Designing a minibinder against a RimI-like enzyme

The binder covers a surface made of a short helix and the loop after it, a recess between strands, and a long loop where greasy side chains mix with glutamates. This surface belongs to the target, a ribosomal protein S18 acetylase RimI-like enzyme from Pseudoteredinibacter. All structures and binding effects described here are computed, not measured.

The target sequence is: MPNRKVHECHLDELNEAHWSLMLMADPDREVISNYLPDCRIFSVNTNGSPIALALLLGAESAYGKKLALSEGEAELINIAVILEQQGKGLAKQLIQHCIEVGRQDGLRSLWIGTGNSSLSQLALYQKMGFRLHHIVPDYFSEYPETIIENGIECLDMLRLQLRFECEVSDVRTEN

The starting binder, 81 residues long, is: MFNIMALIKSFLEKYKDKDLTPEQQKAYELFKEVYDLRKKIAKDGSYSEEDYEKYIALLEAANDAYAKAFGGSGLFSPKNR

This is the structural model for those sequences.
Amino acid sequence: MPNRKVHECHLDELNEAHWSLMLMADPDREVISNYLPDCRIFSVNTNGSPIALALLLGAESAYGKKLALSEGEAELINIAVILEQQGKGLAKQLIQHCIEVGRQDGLRSLWIGTGNSSLSQLALYQKMGFRLHHIVPDYFSEYPETIIENGIECLDMLRLQLRFECEVSDVRTEN
Amino acid sequence: MFNIMALIKSFLEKYKDKDLTPEQQKAYELFKEVYDLRKKIAKDGSYSEEDYEKYIALLEAANDAYAKAFGGSGLFSPKNR
Repeated sequence: MPNRKVHECHLDELNEAHWSLMLMADPDREVISNYLPDCRIFSVNTNGSPIALALLLGAESAYGKKLALSEGEAELINIAVILEQQGKGLAKQLIQHCIEVGRQDGLRSLWIGTGNSSLSQLALYQKMGFRLHHIVPDYFSEYPETIIENGIECLDMLRLQLRFECEVSDVRTEN
Repeated sequence: MFNIMALIKSFLEKYKDKDLTPEQQKAYELFKEVYDLRKKIAKDGSYSEEDYEKYIALLEAANDAYAKAFGGSGLFSPKNR
């Protein structure tokens, strides 16, 4: 299918379709309400409705400071694709757009987090240039029910980082 | 990224065929409705504002029923400790 154009949304454009997508990736409506006003919002649409959504949170925002993001950093804090459209490159398209935005904005790094059981996401993020950085053990163990994906208990948050500018010390082995 | 559908599915599978209190049964049935409605919406490939409003309202009702029946702040809230 041809790539659809990424649209940057204003906060007042968001409706229940956008909320349904955000809630797929983060089920806590109150938490979303706290960070959403601080995010740049990107969607891919068909027939006037969003089919994929990404929220990019900068370190200089109020919520970014609450998360202790360092100067020059941002986080892809919410990404969702409707189930019918998954596996068709929409998440990759949105992530690539956010990488391009971060590069244009002069960011030092971009963060993304996923559960240890989310194998497809883990593979995608690494293929796009994110590297595993650290693990937050038992991040998901506090939920009342155990999440199982791919036959794996979802327990830990995996934090991945993409650096936009690297030190020159390893330049001879340019990927 | 969190996966709400996986969490709901895990809950439904855990309590399938269990002896539930009436309040627990209500929470189970509401989450089954949420799960089925979300799959129907995704299968149809379209979204109306009314469909999303219905889905979100049902999700909130299911979560409230869970909190009443199982304690805490709901299925999607980490335990306090």

Each variant is made from the baseline, the best design so far, and compared with it. Substitutions are always in the binder.

What happens with phenylalanine in place of Tyr66 and lysine in place of Arg81? Tyr66 rests on the target's Pro144 and hydrogen-bonds to its Glu145, while Arg81 only grazes the target's Glu142. Predicted binding is weaker, and the baseline stays. The variant has no reliable pose to inspect. Losing the tyrosine hydroxyl, a partner for Glu145, is a plausible cause, but the two substitutions cannot be separated here.

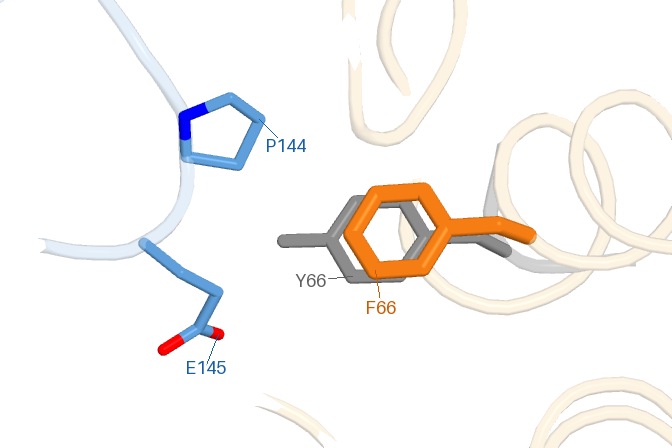
Phenylalanine (orange) in place of Tyr66 (gray), with the target's Pro144 and Glu145 (blue). Throughout, dashed lines are the polar contacts of just the one model drawn; the text follows the consensus of the predictions, so the two can differ.

How does the binder respond to phenylalanine in place of Tyr47? This loop residue leans against the target's Ile82. The substitution is predicted to be tolerated, with no real gain, and is not kept. The new ring makes no consistent contact with the target, and the binder's Gly45 loses its backbone hydrogen bond to the target's Glu84. This edge of the interface probably contributes little.

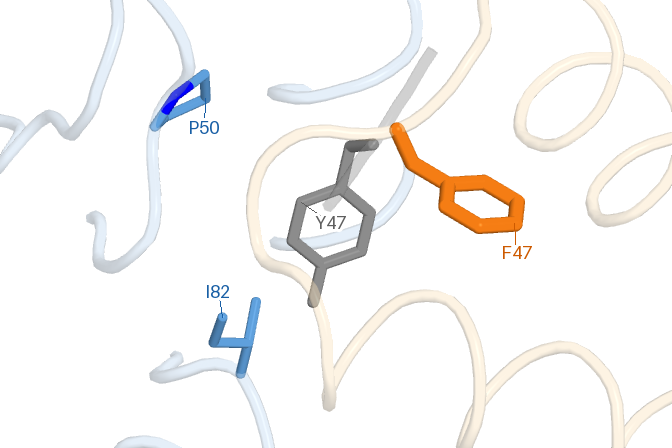
Phenylalanine in place of Tyr47, with the target's Pro50 and Ile82.

What about asparagine in place of Phe2, together with serine in place of Leu75? Phe2 sits among the target's Pro27, Phe140, Tyr143 and Ile147, and forms a backbone hydrogen bond with its Ala25. Leu75 lies against the target's Glu145. The variant is predicted to bind worse and is dropped. Its placement is uncertain, but a small polar amide seems ill suited to the hydrophobic cluster around position 2. The serine may also contribute.

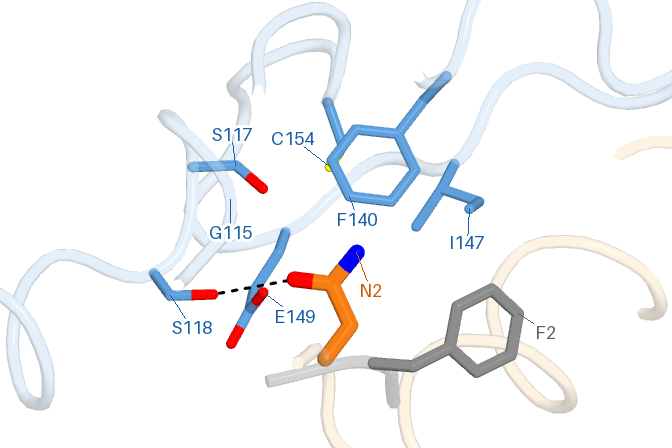
Asparagine in place of Phe2, with target residues including Phe140, Ile147 and Glu149.

What follows from arginine in place of Lys43 and aspartate in place of Glu53? Lys43 just brushes the target's Glu84, and Glu53, in the binder's third helix, lies against the target's Glu16. Predicted affinity decreases, so neither is kept. No dependable pose emerges, and since both substitutions preserve charge, the old contacts offer no clear explanation.

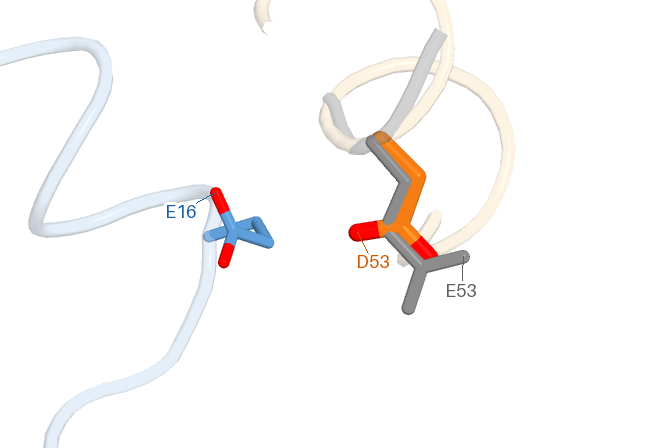
Aspartate in place of Glu53, with the target's Glu16.

What does leucine do in place of Phe11? The ring, on the binder's first helix, contacts the target's Glu145. Predicted binding is essentially unchanged, and the baseline stands. Leucine hardly reaches Glu145, but the binder's Tyr15 gains a hydrogen bond to it. Either the ring matters little or the new bond compensates.

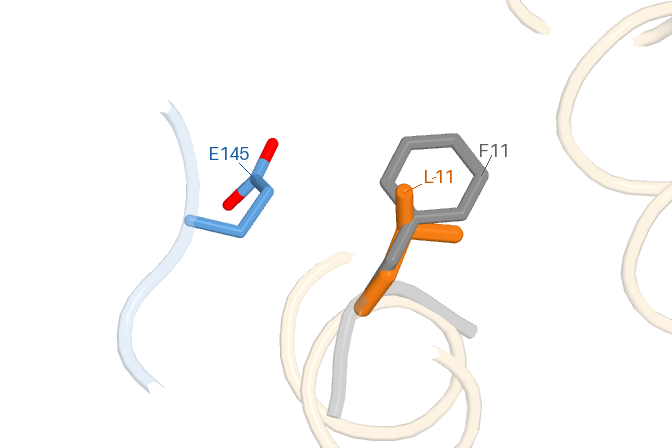
Leucine in place of Phe11, with the target's Glu145.

How does lysine fare in place of Leu7? Also on the first helix, Leu7 nestles against the target's Glu145 and Ile147. The substitution is predicted to be damaging and is discarded. The model cannot place this variant with confidence. Although a glutamate is nearby, the likely problem is putting a charge where a nonpolar side chain covered Ile147.

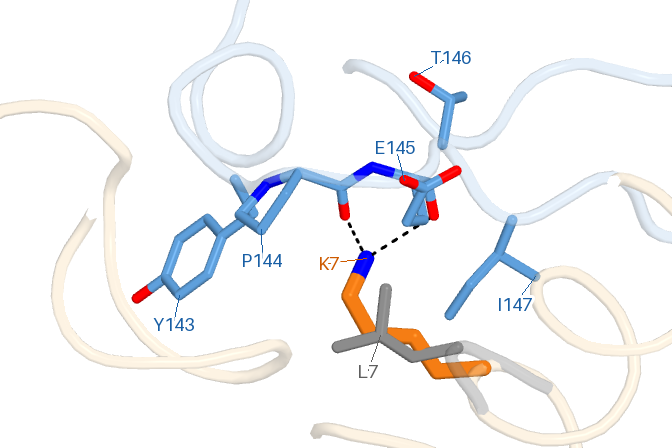
Lysine in place of Leu7, with the target's loop from Tyr143 to Ile147.

What is the effect of leucine in place of Ile56 and serine in place of Asn80? Ile56, in the third helix, touches the target's Glu16, Trp19 and Leu23, whereas Asn80, in the tail, has no lasting target contact. Predicted affinity increases, and this variant becomes the baseline. Leu56 now lies against the target's Glu16 and Ser20, and Ser80 hydrogen-bonds to its Glu142. Hydrogen bonds are lost from the binder's Ser10, Arg38 and Gly45 to the target's Thr146, Ser20 and Glu84, respectively. The serine's new bond or leucine's greater ease in a helix could account for the gain, but neither substitution can be credited alone.

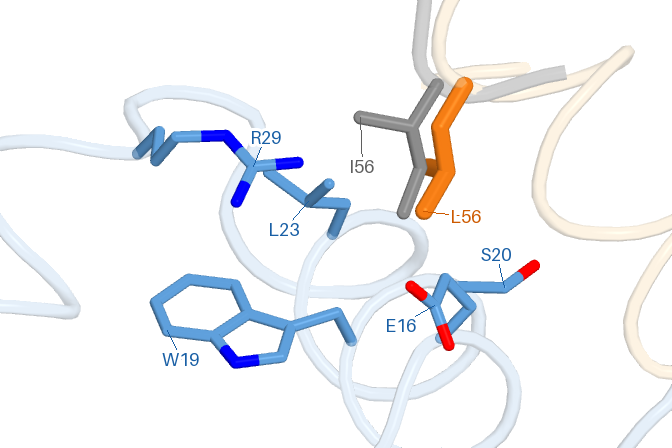
Leucine in place of Ile56, with target residues including Glu16, Trp19, Ser20 and Leu23.

What comes of isoleucine in place of Leu56, paired with aspartate in place of Ser77? Leu56 meets the target's Glu16 and Ser20, and Ser77 lightly skims its Glu142, Tyr143 and Pro144. This pair is predicted to bind worse and is set aside. There is no trustworthy pose. Aspartate may be repelled by Glu142, the return to isoleucine may undo part of the earlier gain, or both.

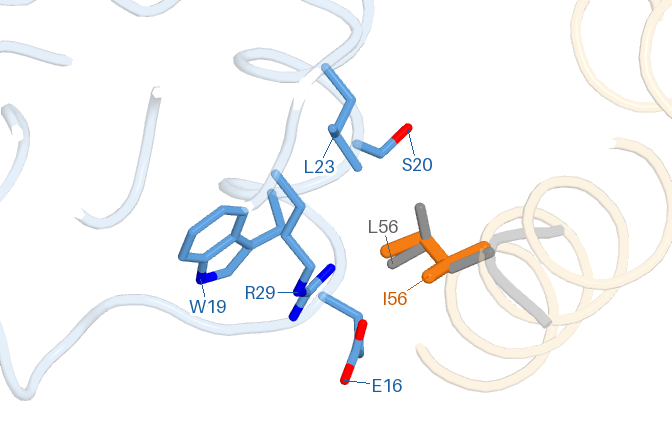
Isoleucine in place of Leu56, with target residues including Glu16, Trp19, Ser20 and Leu23.

What happens with lysine in place of Ile4? At the start of the first helix, Ile4 covers the target's Leu23, Met24 and Pro27 and shares a backbone hydrogen bond with Met24. Predicted binding is much weaker, and the baseline is retained. The variant finds no convincing position on the target, probably because this nonpolar patch gives a buried charge nothing to pair with.

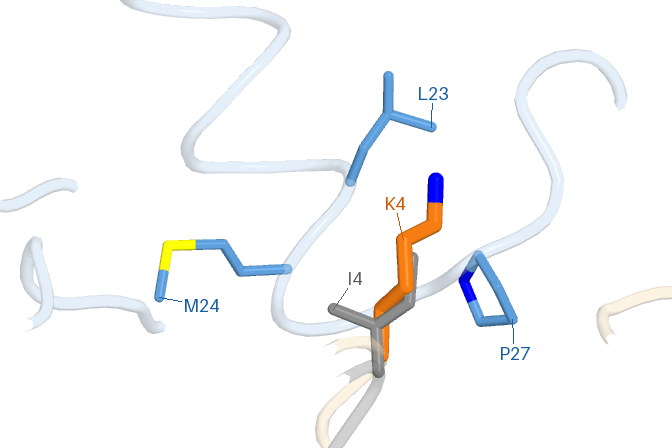
Lysine in place of Ile4, with the target's Leu23, Met24 and Pro27.

What about leucine in place of Met1 and valine in place of Phe76? Met1 reaches the target's strand residues Ile77, Asn78, Ile79 and Ile112, with a backbone hydrogen bond to its Gly113. Phe76 rests on the target's Pro27. Together the substitutions are predicted to be damaging, and both are dropped. With the pose unresolved, the cause is a guess: branched leucine may fit the recess less well than flexible methionine, or valine may be too short to cover Pro27.

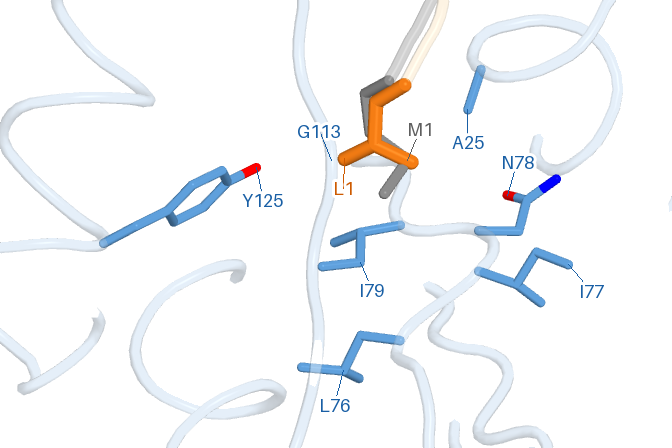
Leucine in place of Met1, with target residues including Ile77, Asn78, Ile79 and Gly113.

How do aspartate in place of Glu49 and tyrosine in place of Phe76 behave together? Glu49, in the third helix, lies near the like charge of the target's Glu16, and Phe76 contacts the target's Pro27. Predicted affinity decreases sharply, leaving the baseline as it is. No reliable complex is modelled. The added hydroxyl may crowd a nonpolar contact, while aspartate keeps the repulsion and suits a helix less well. Either could be responsible.

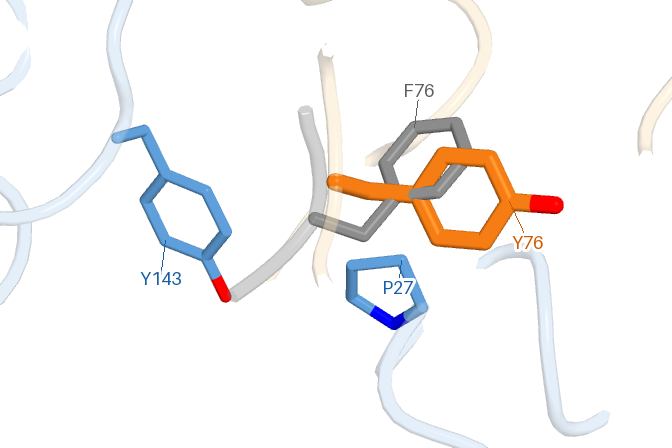
Tyrosine in place of Phe76, with the target's Pro27 and Tyr143.

What does serine do in place of Arg81? In the baseline, this terminal residue has no regular contact with the target. The substitution is predicted to be about neutral and is not adopted. Serine also stays clear of the target, while the binder's Ala6 gains contact with the target's Glu149. This tolerance hints that Phe66, more than Lys81, lay behind the first variant's loss, though the baselines differ.

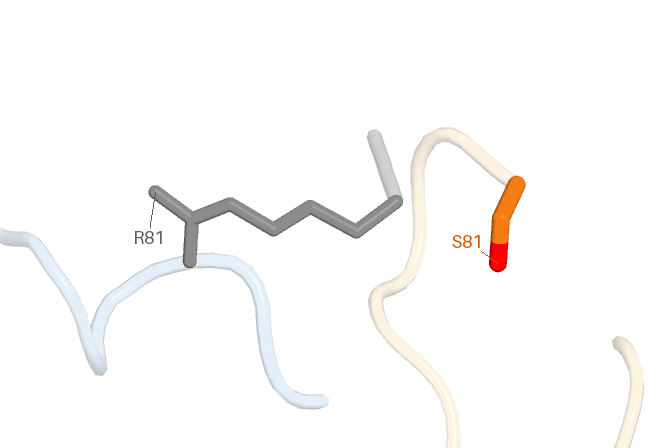
Serine in place of Arg81, with the old binder laid onto the new pose and no target residue near enough to be drawn.

How does leucine fare in place of Ile4? The isoleucine lies over the target's Leu23, Met24 and Pro27. The variant is predicted to bind far better and becomes the baseline. Leu4 keeps the contacts with Leu23 and Met24 and the backbone hydrogen bond to Met24, but leaves Pro27, and the binder's Met1 loses touch with the target's Ile77. These contacts do not explain so large a gain. Leucine may settle better into the helix and the patch while remaining, unlike lysine, nonpolar.

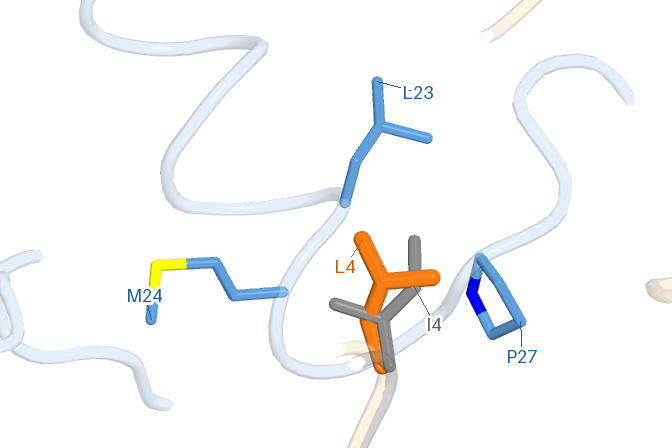
Leucine in place of Ile4, with the target's Leu23, Met24 and Pro27.

What follows from isoleucine in place of Phe2 and glycine in place of Ala42? Phe2 occupies the cluster formed by the target's Pro27, Phe140, Tyr143 and Ile147, and Ala42 touches the target's Leu83. Predicted binding is stronger, and both substitutions are carried forward. Ile2 keeps the same neighbors and the backbone hydrogen bond to the target's Ala25, while Gly42 only skims the target's Ile82 and Glu84. The binder's Leu4 gains contact with Pro27, its Leu7 leaves the target's Glu145, and its Met1 loses the backbone bond to the target's Gly113. Read alongside the asparagine variant, this suggests that position 2 needs hydrophobic bulk but not a ring. Which substitution brings the gain is unresolved.

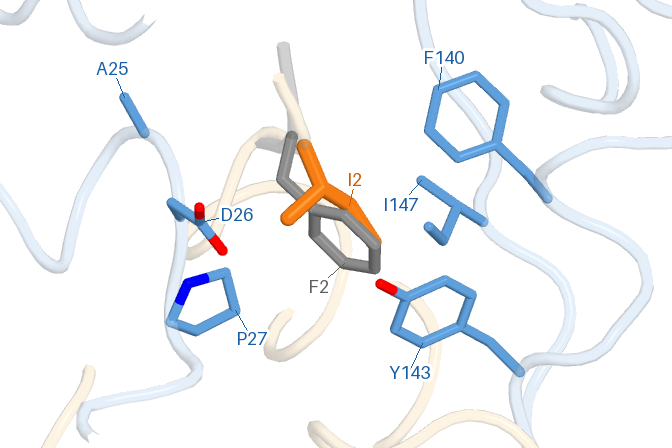
Isoleucine in place of Phe2, with target residues including Pro27, Phe140, Tyr143 and Ile147.

What happens with leucine in place of Phe76? The ring, in the binder's tail, sits against the target's Pro27. The substitution is predicted to be advantageous and joins the baseline. Leu76 still touches Pro27, and the binder's Leu7 takes over from Leu4 in contacting it too. A medium-sized aliphatic side chain may let these residues fit together around the proline. That would agree with the losses seen with shorter valine and larger, more polar tyrosine, although each of those came with a second substitution.

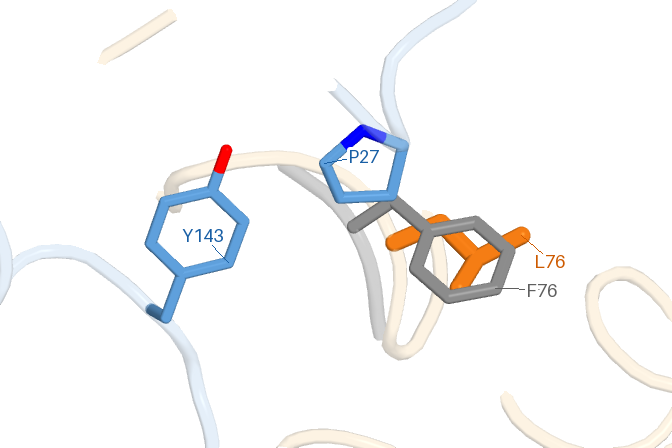
Leucine in place of Phe76, with the target's Pro27 and Tyr143.

This baseline is the best design overall. It carries Ile2, Leu4, Gly42, Leu56, Leu76 and Ser80, has a confidently modelled interface, and is predicted to bind far better than the starting binder.

Its sequence is: MINLMALIKSFLEKYKDKDLTPEQQKAYELFKEVYDLRKKIGKDGSYSEEDYEKYLALLEAANDAYAKAFGGSGLLSPKSR

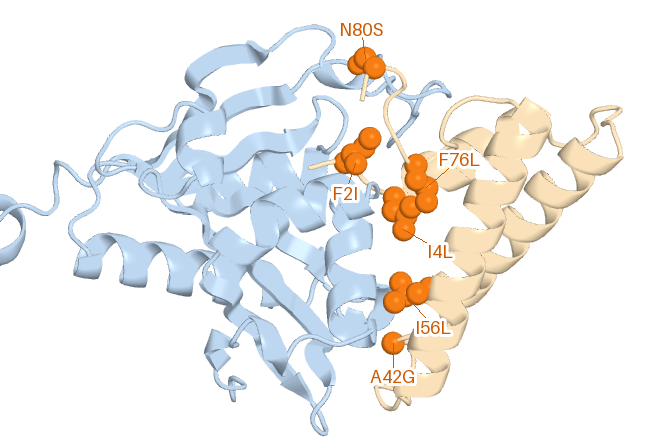
The final complex, with the target in pale blue, the binder in pale orange and the side chains that differ from the start as orange spheres.

What does this target want from a binder? The predictions favor a nonpolar N-terminal anchor. The binder's Met1 enters the recess by the target's Ile79 and Ile112, Ile2 fills the cluster around its Phe140, Tyr143 and Ile147, and Leu4 covers its Leu23 and Met24. In the final model, all three also form backbone hydrogen bonds with the target. The binder's Leu7 and Leu76 complete the cover over the target's Pro27. Leucine at positions 4 and 76 has the clearest support, since each was tested alone.

Around this core, the predictions favor keeping polar partners for the target's acidic loop: the binder's Tyr66 and Lys14 for Glu145, and its Asn3 for Glu149. Of these, only Tyr66 was varied, and not alone. Leu56 against the target's helix, Ser80 and Gly42 are supported only as members of pairs. Binder positions 11, 47 and 81 tolerate the single substitutions tried, though Arg81 forms a salt bridge with the target's Glu30 in the final model.

The predictions argue most clearly against lysine at binder positions 4 and 7. More tentatively, since these came in pairs, they disfavor a polar residue at 2, leucine at 1, valine or tyrosine at 76, and aspartate at 49, 53 or 77, near the target's glutamates.